User: The target is a DUF4116 domain-containing protein from Vibrio, possibly just one domain of it: MYRILPKCLLNQWHYEKLIKLNGVFLKWIPQEMKNYDLCFDALSSDGTLLKYVPNELIDKPMCYEALCRNNNARACVPDSLWDAHCERIIAKKLNGYHCSYI
The starting antibody Fv is: VH: QVQLQESGPGLVKPSETLSLTCTVSGFSIRRNIWSWIRQPPGKGLEWIGYILSSGGTSFHSPLKSRVTISVDTSKNQFSLKLSSVTAADTAVYYCAKERIGYSDSSSAGSAFDYWGQGTLVTVSS VL: DIQMTQSPSSLSASVGDRVTITCRASENINKYLAWYQQKQGKAPKLLLYAASNLEDGVPSRFSGSGSGTDYTLTISSLQPEDFATYFCQHNGGSSWTFGQGTKLEIK

A model of the two together, with the target as the first chain:
């Protein structure tokens, strides 16, 4: 199977595997190889990894994921994407509300 | 081309669990927030709760103790479970997509731009 | 929870009439308000968001205004396809509530 896959697909498969082991690897993945799903998956390890996501990929759902995982991701959320959902997520975590599981 | 479609049993016995699934097509479930909303026959709309694709949820306070919402990103689906149902839970149930500001200001709030067709769930012995 | 009260609960009007429906919130909702049209047997359709912004594909005869606690939906010249039930929705804060609806009937 691996012999018939293009190199770019094999590289993508390797990056996906690395991110599933630990999202911190996002830091060292080349910018051109970062796609939406890869970056989104990385945030499950730590929401502050949002700082390593290419700006053009950051959208509101990704910010919500980051905040749900770690309140400190607040510093990484672009001002233009900050909204009422972001506020609710922060308030819920501070009041013992949980983003349940993974 | 975004489409949402509810599925599940149309009849549920009192004290049992109502279970519905929303299948999303034409849009990635990761890229939005998803809600369940219900409407008792001849009455108004009641928001039940939402889910983020990460599994984070928020529920309408009176229903919170009975509601579970879950997401399956591999199937592009999200689901509702409402436990311990009574006749008061008879309603048309809608799944809905939140209008997130792809082209508008961050102050747009949580309006619902796409809805499923709705499915009637009757609670009866 | 924020209570949303619509007025009137129903009204009769003729094609060509100007129609105004109001929605009052129990506290300041800062224009976090949407309007929906629901025809019988169908899902609601979003008309306006953020109190006054027209959703794509909605006719320009629909408009919204208001601030604080008081909001209005206006249909400038009623068309046959506009006979439906209209709902407002508060969509800021932590819990979202709908008004009880306004049924618009043909006279």
């Amino acid at each position: 199977m691996y012999r018939i896959l293009p190199k770019c697909l094999l590289n993508q498969w390797h990056y996906e595997k690395l991110i599933k082991l630990n999202g911190v690897f996002l830091k060292w993945i080349p910018q051109e190889m970062k796609n939406y799903d890869l970056c989104f998956d990385a945030l499950s390890s730590d929401g502050t990894l949002l700082k390593y996501v290419p700006n053009e990929l950051i959208d509101k759902p990704m910010c919500y994921e980051a905040l749900c995982r770690n309140n400190n991701a607040r510093a990484c959320v672009p001002d233009s994407l900050w909204d009422a959902h972001c506020e609710r997520i922060i308030a819920k975590k501070l009041n013992g509300y949980h983003c349940s599981y993974i | 081309q975004v489409q949402l479609q509810e599925s599940g049993p149309g009849l549920v016995k009192p004290s049992e669990t109502l279970s519905l699934t929303c299948t999303v097509s034409g849009f990635s479930i990761r890229r939005n927030i998803w809600s369940w909303i219900r409407q008792p026959p001849g009455k108004g709309l009641e928001w039940i709760g939402y889910i983020l694709s990460s599994g984070g949820t928020s529920f309408h306070s009176p229903l919170k103790s009975r509601v579970t919402i879950s997401v399956d990103t591999s199937k592009n689906q999200f689901s509702l479970k409402l436990s311990s149902v009574t006749a008061a839970d008879t309603a048309v149930y809608y799944c809905a997509k939140e209008r997130i500001g792809y082209s508008d200001s961050s102050s747009a709030g949580s309006a619902f731009d796409y809805w499923g067709q709705g499915t009637l769930v009757t609670v009866s012995s | 929870d924020i209570q949303m009260t619509q007025s009137p609960s129903s009204l009769s009007a003729s094609v060509g009439d100007r129609v105004t429906i109001t929605c009052r919130a129990s506290e300041n909702i800062n224009k976090y308000l949407a309007w929906y049209q629901q025809k019988q047997g169908k899902a609601p359709k979003l008309l306006l968001y953020a109190a006054s912004n027209l959703e794509d594909g909605v006719p320009s005869r629909f408009s919204g205004s208001g601030s604080g606690t008081d909001y209005t939906l206006t249909i400038s010249s009623l068309q046959p396809e506009d006979f439906a039930t209209y709902f407002c929705q508060h969509n800021g804060g932590s819990s979202w509530t709908f008004g009880q609806g306004t049924k618009l009937e043909i006279k």
How does it sit?

Reply: All structures and binding outcomes here are computed, not measured. Numbering runs sequentially along each chain.

The Fv sits mainly against helices. Heavy R30 forms salt bridges with target D37 and D41, while heavy I33 and L52 pack on target Y64. Target H85 meets heavy I33, Y50, E98 and S110 and light W96. Light CDR3 lies against target R88, and heavy CDR2 reaches target K92 and Y97.

User: Heavy S58, in CDR2, hydrogen-bonds to target K92. Is S to D at position 58 predicted to be better, worse or a tie?

Reply: Better, so it becomes the running best. D58 forms salt bridges with target R88 and K92 and packs on K92, while heavy G56 gains a backbone hydrogen bond with target S100. A carboxylate probably suits this positive patch.

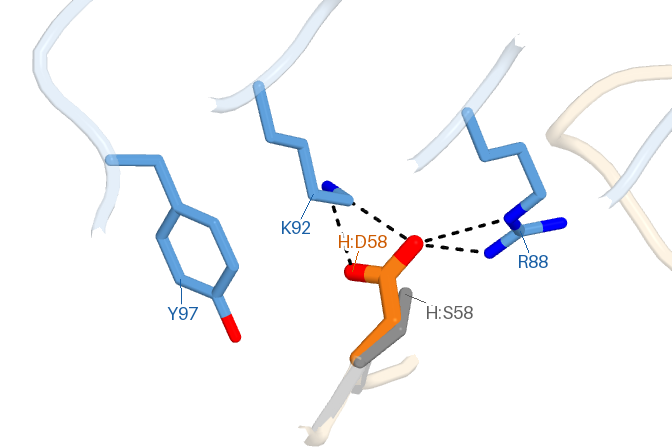
S to D at heavy 58 beside target R88, K92 and Y97, with the old side chain gray, the new orange and target residues blue. Only one of the repeated predictions is pictured each time, with dashes for its possible hydrogen bonds; some don't hold up in repeat predictions, and the text doesn't count them.

User: Light S94, in CDR3, grazes target R88. Would S to Y at position 94 give a stronger or weaker predicted binder?

Reply: Neither; it is comparable to the running best and is not kept. Y94 makes a backbone hydrogen bond to target R88 and packs on R88 and A91, without evident benefit.

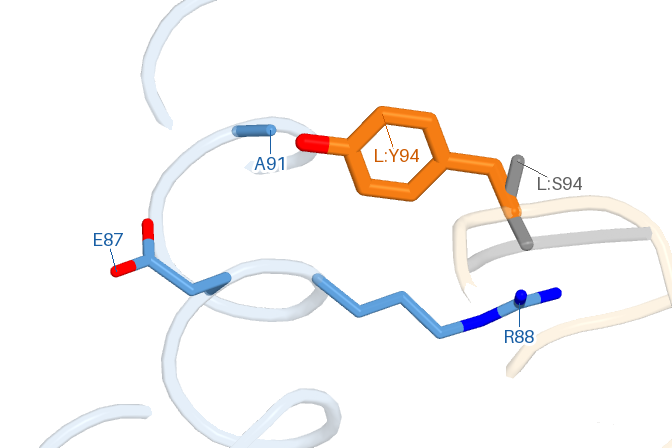
S to Y at light 94, with target E87, R88 and A91.

User: Does S to T at that same light position 94 improve predicted binding, or is it a liability?

Reply: It's neutral, so S94 stays. T94 also bonds to target R88 through the backbone, and heavy Y50 gains packing on R88. Side-chain size seems to matter little here.

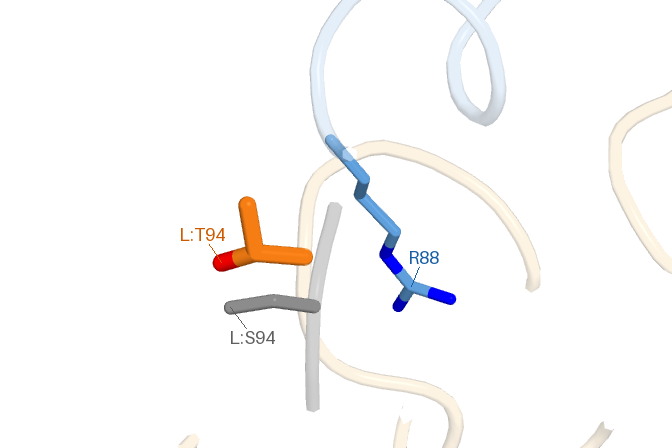
S to T at light 94, with target R88.

User: Heavy N32, in CDR1, only brushes target P61. How would you tag the prediction for N to Q at position 32?

Reply: Far worse. The variant has no reliable placement on the target. That faint contact doesn't explain it; N32 may help shape its loop.

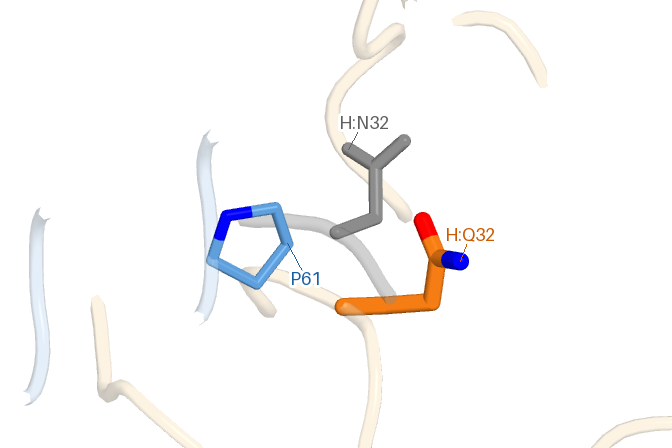
N to Q at heavy 32, with target P61.

User: In light CDR3, G93 bonds to target R88 through the backbone, and W96 packs on target H85 and R88. With G to E at position 93 and W to Q at 96, is modelled binding stronger or weaker?

Reply: Much weaker, with no dependable docking. Losing the broad tryptophan ring or crowding the glycine site could each be responsible.

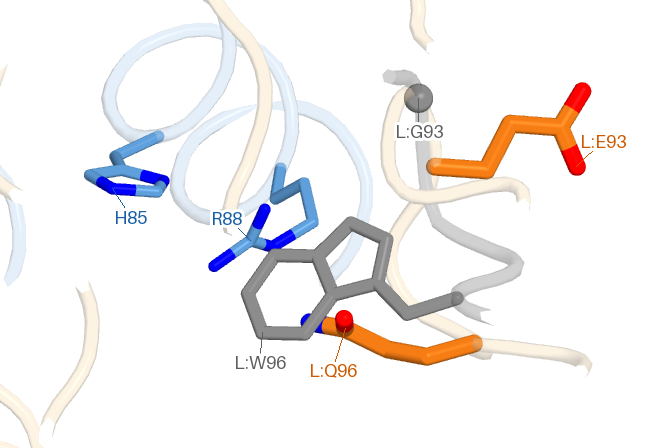
G to E at light 93 and W to Q at light 96, with target H85 and R88.

User: Heavy G56, in CDR2, has that backbone bond with target S100. Is G to K at position 56 expected to help or hurt?

Reply: It hurts badly, leaving the binding geometry uncertain. Lysine may bring unwelcome positive charge to a region that includes target R69, R88 and K92.

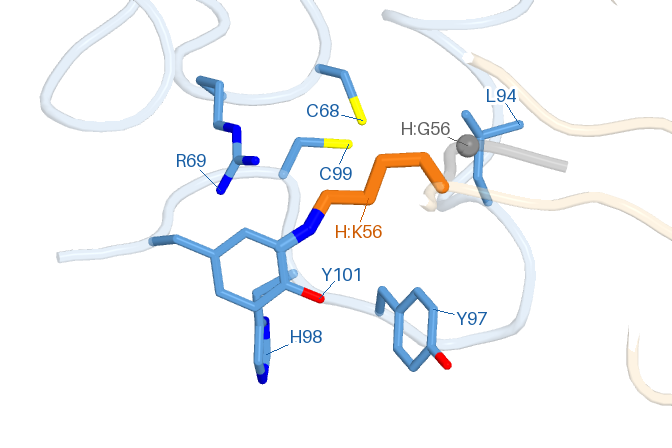
G to K at heavy 56, with target C68, R69, Y97 and C99 among the residues shown.

User: Heavy R30, in CDR1, pairs with target D37 and D41 and packs on F40. Is R to N at position 30 better, worse or tied in the prediction?

Reply: Far worse, and no convincing complex emerges. Short, neutral asparagine cannot make those salt bridges, which likely anchor this end of the interface.

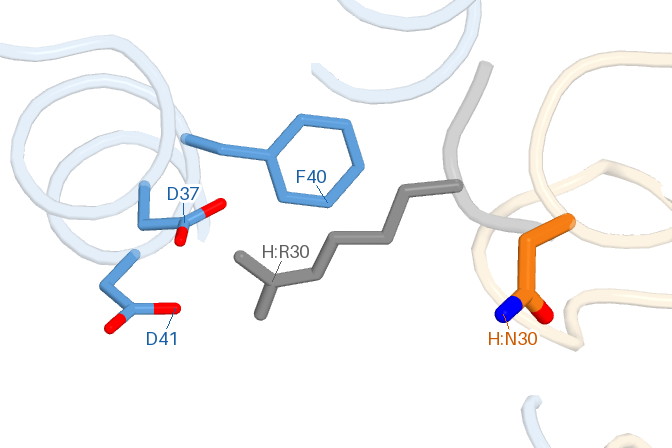
R to N at heavy 30, with target D37, F40 and D41.

User: Back to heavy N32, which skims target P61. Would N to L at position 32 strengthen or weaken predicted binding?

Reply: Weaken it greatly, again without a trustworthy pose. Both polar and nonpolar replacements fare poorly, suggesting that the loop depends on asparagine's particular shape and hydrogen bonding.

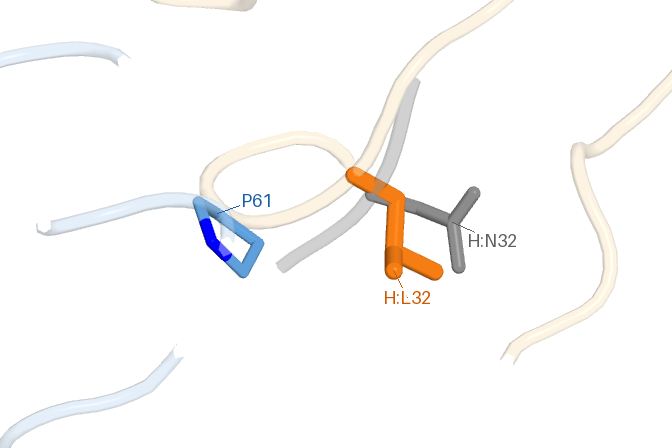
N to L at heavy 32, overlaid on the earlier design's pose, with target P61.

User: Heavy R31 packs on target Y36, and light S95 grazes target R88. Are R to P at heavy position 31 and S to E at light position 95 a predicted asset or liability?

Reply: A large liability; the Fv finds no clear seat. Proline might distort heavy CDR1, but the glutamate's effect cannot be separated from it.

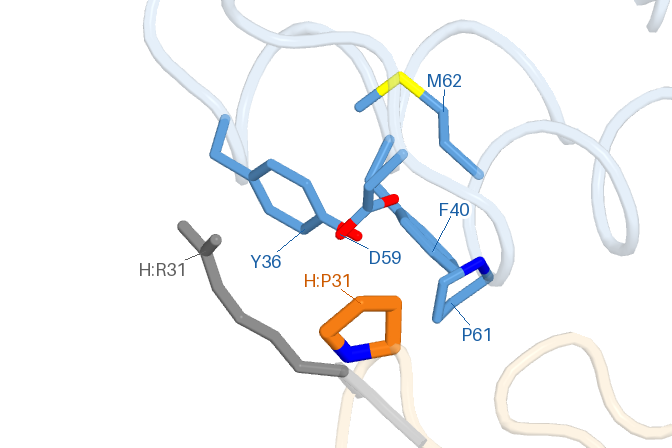
R to P at heavy 31, overlaid on the earlier design's pose, with target Y36, F40 and P61 among the residues shown.

User: Heavy I100, in CDR3, packs on target K60, and light G93 has its backbone bond to target R88. Tag the prediction for I to Y at heavy position 100 with G to S at light position 93.

Reply: Worse. Y100 and S93 keep those contacts, and heavy L52 gains packing on target C68. However, target H85 loses its packing with heavy E98 and its hydrogen bond with heavy S110. That loosening may be the cost, though either mutation could cause it.

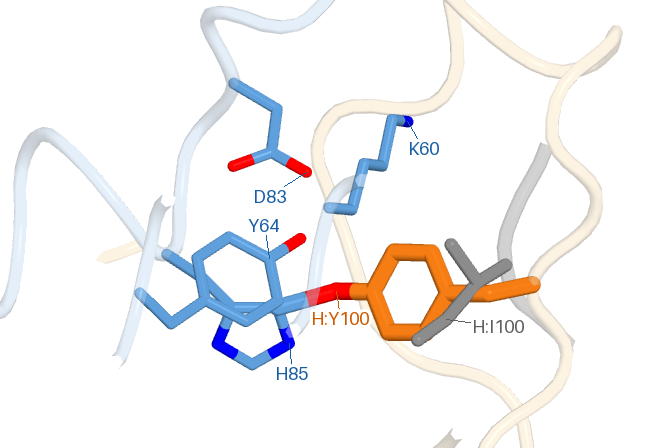
I to Y at heavy 100, with target K60, Y64, D83 and H85.

User: Heavy Y102, in CDR3, rests on target D59. Should Y to W at position 102 bind more strongly or more weakly?

Reply: Neither; the prediction is comparable, so it is not adopted. W102 also rests on D59, and heavy Y50 picks up packing on target R88. A bigger ring apparently adds little beside an aspartate.

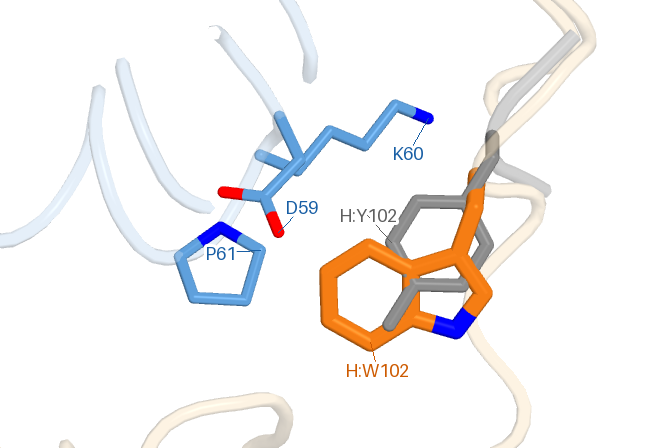
Y to W at heavy 102, with target D59, K60 and P61.

User: Heavy L52, in CDR2, packs on target Y64, and heavy Y102 is still on target D59. Do L to F at position 52 and Y to T at 102 improve predicted binding or impair it?

Reply: They improve it, and both join D58 in the running best. F52 packs on target Y64, C68 and I89, while T102 leaves D59 and just brushes target L81. The phenyl ring plausibly fills a hydrophobic patch better, but neither mutation is tested alone.

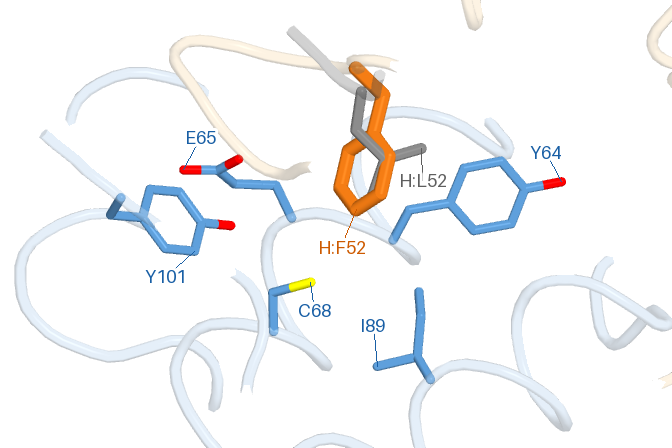
L to F at heavy 52, with target Y64, E65, C68, I89 and Y101.

User: Light N91, in CDR3, has no lasting target contact. Is N to T at position 91 computed as better, worse or a tie?

Reply: A tie, so N91 remains. T91 makes no consistent contact either, which probably explains the indifference.

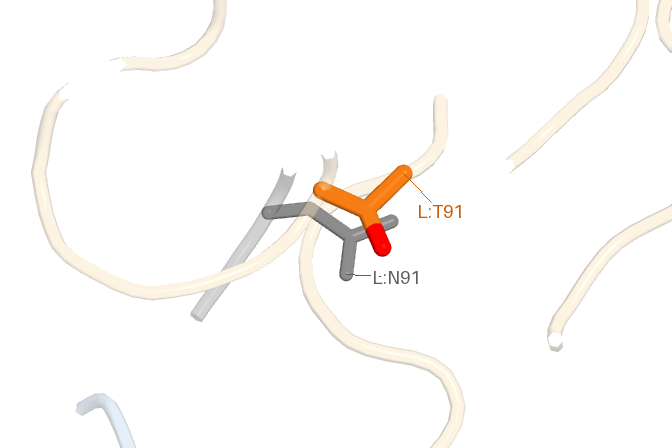
N to T at light 91, with no target residue near enough to draw.

User: Heavy R30 bridges target D37 and D41 and packs on Y36 and F40; heavy R31 also packs on Y36. With R to Q at position 30 and R to K at 31, is the expected binding stronger or weaker?

Reply: Far weaker, with no credible docked arrangement. Losing the R30 salt bridges would fit the earlier asparagine result, although K31 may contribute.

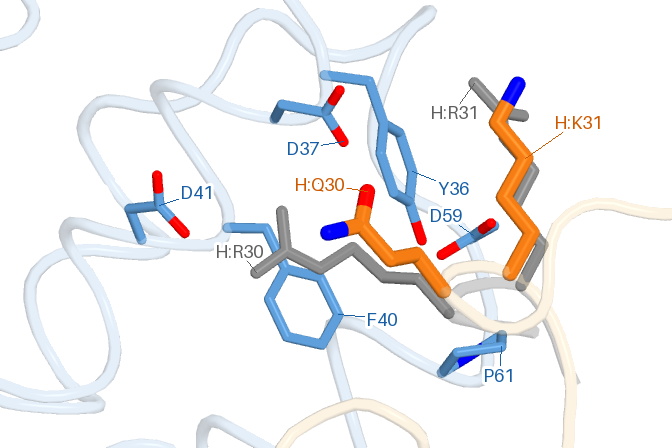
R to Q at heavy 30 and R to K at heavy 31, overlaid on the earlier design's pose, with target Y36, D37 and D41 among the residues shown.

User: Heavy G101, in CDR3, makes a backbone hydrogen bond to target K60, and light W96 packs on target H85. Do G to W at heavy position 101 and W to N at light position 96 help or harm predicted binding?

Reply: They harm it severely, and the pose is unresolved. Tryptophan may crowd the heavy loop. This step also removes light W96, as an earlier poor variant does, but neither isolates that loss.

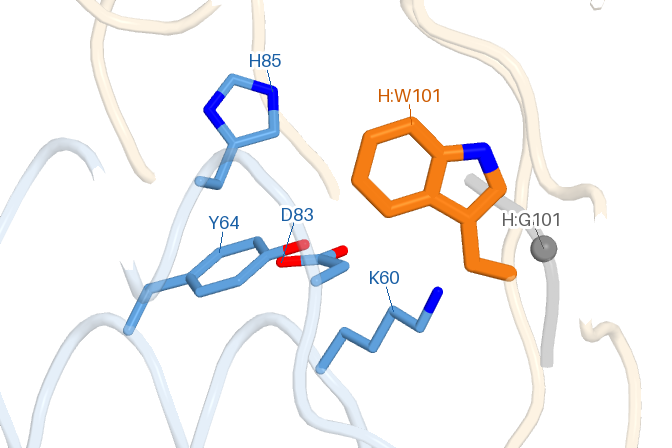
G to W at heavy 101, overlaid on the earlier design's pose, with target K60, Y64, D83 and H85.

User: Heavy I33 packs on target Y64 and H85, and heavy R30 holds target D37 and D41. Which predicted tag fits R to K at position 30 with I to Y at 33?

Reply: Far worse, with no reliable placement. Lysine keeps the charge but may not span both aspartates as arginine does, and tyrosine may overfill the isoleucine's space. Either could be enough.

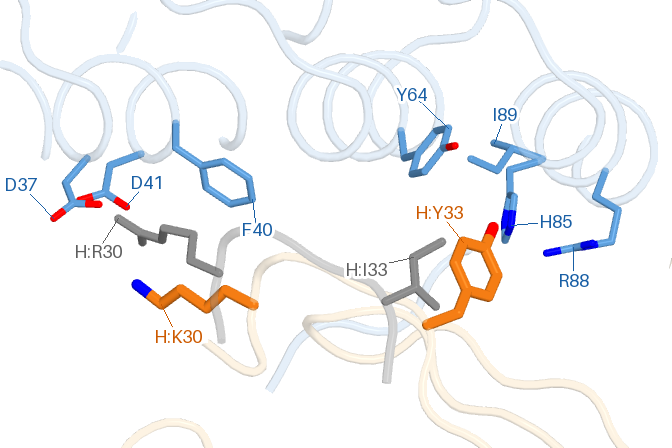
R to K at heavy 30 and I to Y at heavy 33, with target D37, D41, Y64 and H85 among the residues shown.

User: Heavy G56 now only skims target S100 and Y101. Would G to F at position 56 make the modelled binder stronger or weaker?

Reply: Stronger, so it enters the running best. F56 packs on target C68, R88, I89, K92, Y97 and C99. Heavy S54 gains packing on target E65 and C68, heavy F52 trades C68 for H85, and heavy D58 loses its packing on K92. The ring appears to fill a largely nonpolar pocket, so lysine's trouble here is more likely charge than bulk.

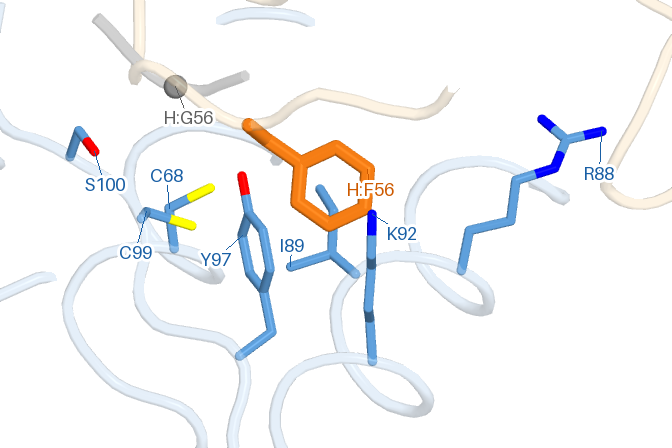
G to F at heavy 56, with target C68, R88, I89, K92, Y97, C99 and S100.

User: Heavy S105, in CDR3, grazes target K60 and S80, while light N91 has no stable contact. Are S to D at heavy position 105 and N to T at light position 91 a predicted gain or a liability?

Reply: Neither; the pair is neutral and is not kept. Neither new residue holds a target contact, so a lysine nearby evidently does not guarantee a salt bridge.

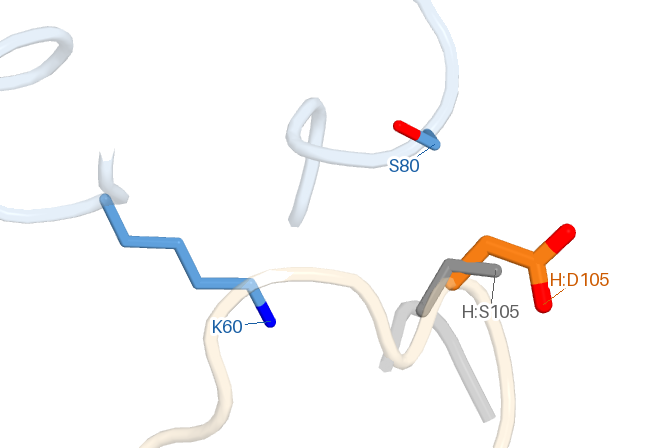
S to D at heavy 105, with target K60 and S80.

User: Which design comes out best overall?

Reply: The one carrying heavy F52, F56, D58 and T102, with the light chain unchanged. It is predicted to bind far better than the start, with moderate confidence in its interface.
Its sequence is: VH: QVQLQESGPGLVKPSETLSLTCTVSGFSIRRNIWSWIRQPPGKGLEWIGYIFSSGFTDFHSPLKSRVTISVDTSKNQFSLKLSSVTAADTAVYYCAKERIGTSDSSSAGSAFDYWGQGTLVTVSS VL: DIQMTQSPSSLSASVGDRVTITCRASENINKYLAWYQQKQGKAPKLLLYAASNLEDGVPSRFSGSGSGTDYTLTISSLQPEDFATYFCQHNGGSSWTFGQGTKLEIK

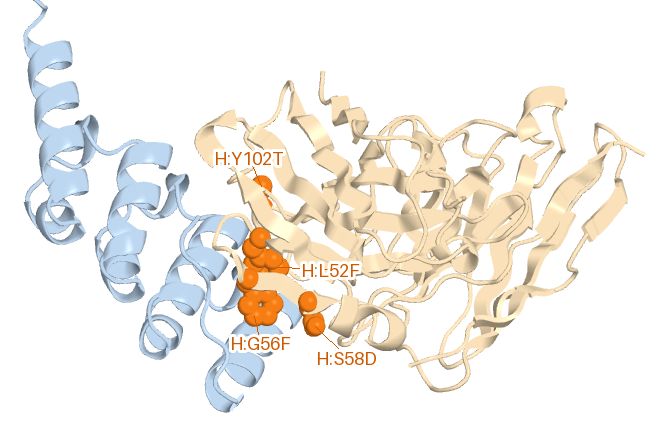
The whole final complex, with the target pale blue, the binder pale orange and side chains that differ from the start as orange spheres.

User: What does this target want from a binder?

Reply: The predictions favor arginine at heavy 30 against target D37 and D41, and aspartate at heavy 58 against target K92. They favor phenylalanine at heavy 56, packed among target C68, I89, Y97 and C99. Phenylalanine also appears to suit heavy 52, beside target Y64, though it arrives together with T102.

They also favor preserving the group around target H85: hydrophobic heavy I33, aromatic heavy Y50 and light W96, and hydrogen-bonding heavy E98 and S110. Light 91 and 94 tolerate the substitutions tried without gain.

Avoid lysine at heavy 56 and replacing heavy R30 or N32. Treat changes to heavy 31, 33, 100 and 101 and light 93, 95 and 96 cautiously, since their poorer predictions all come from paired mutations.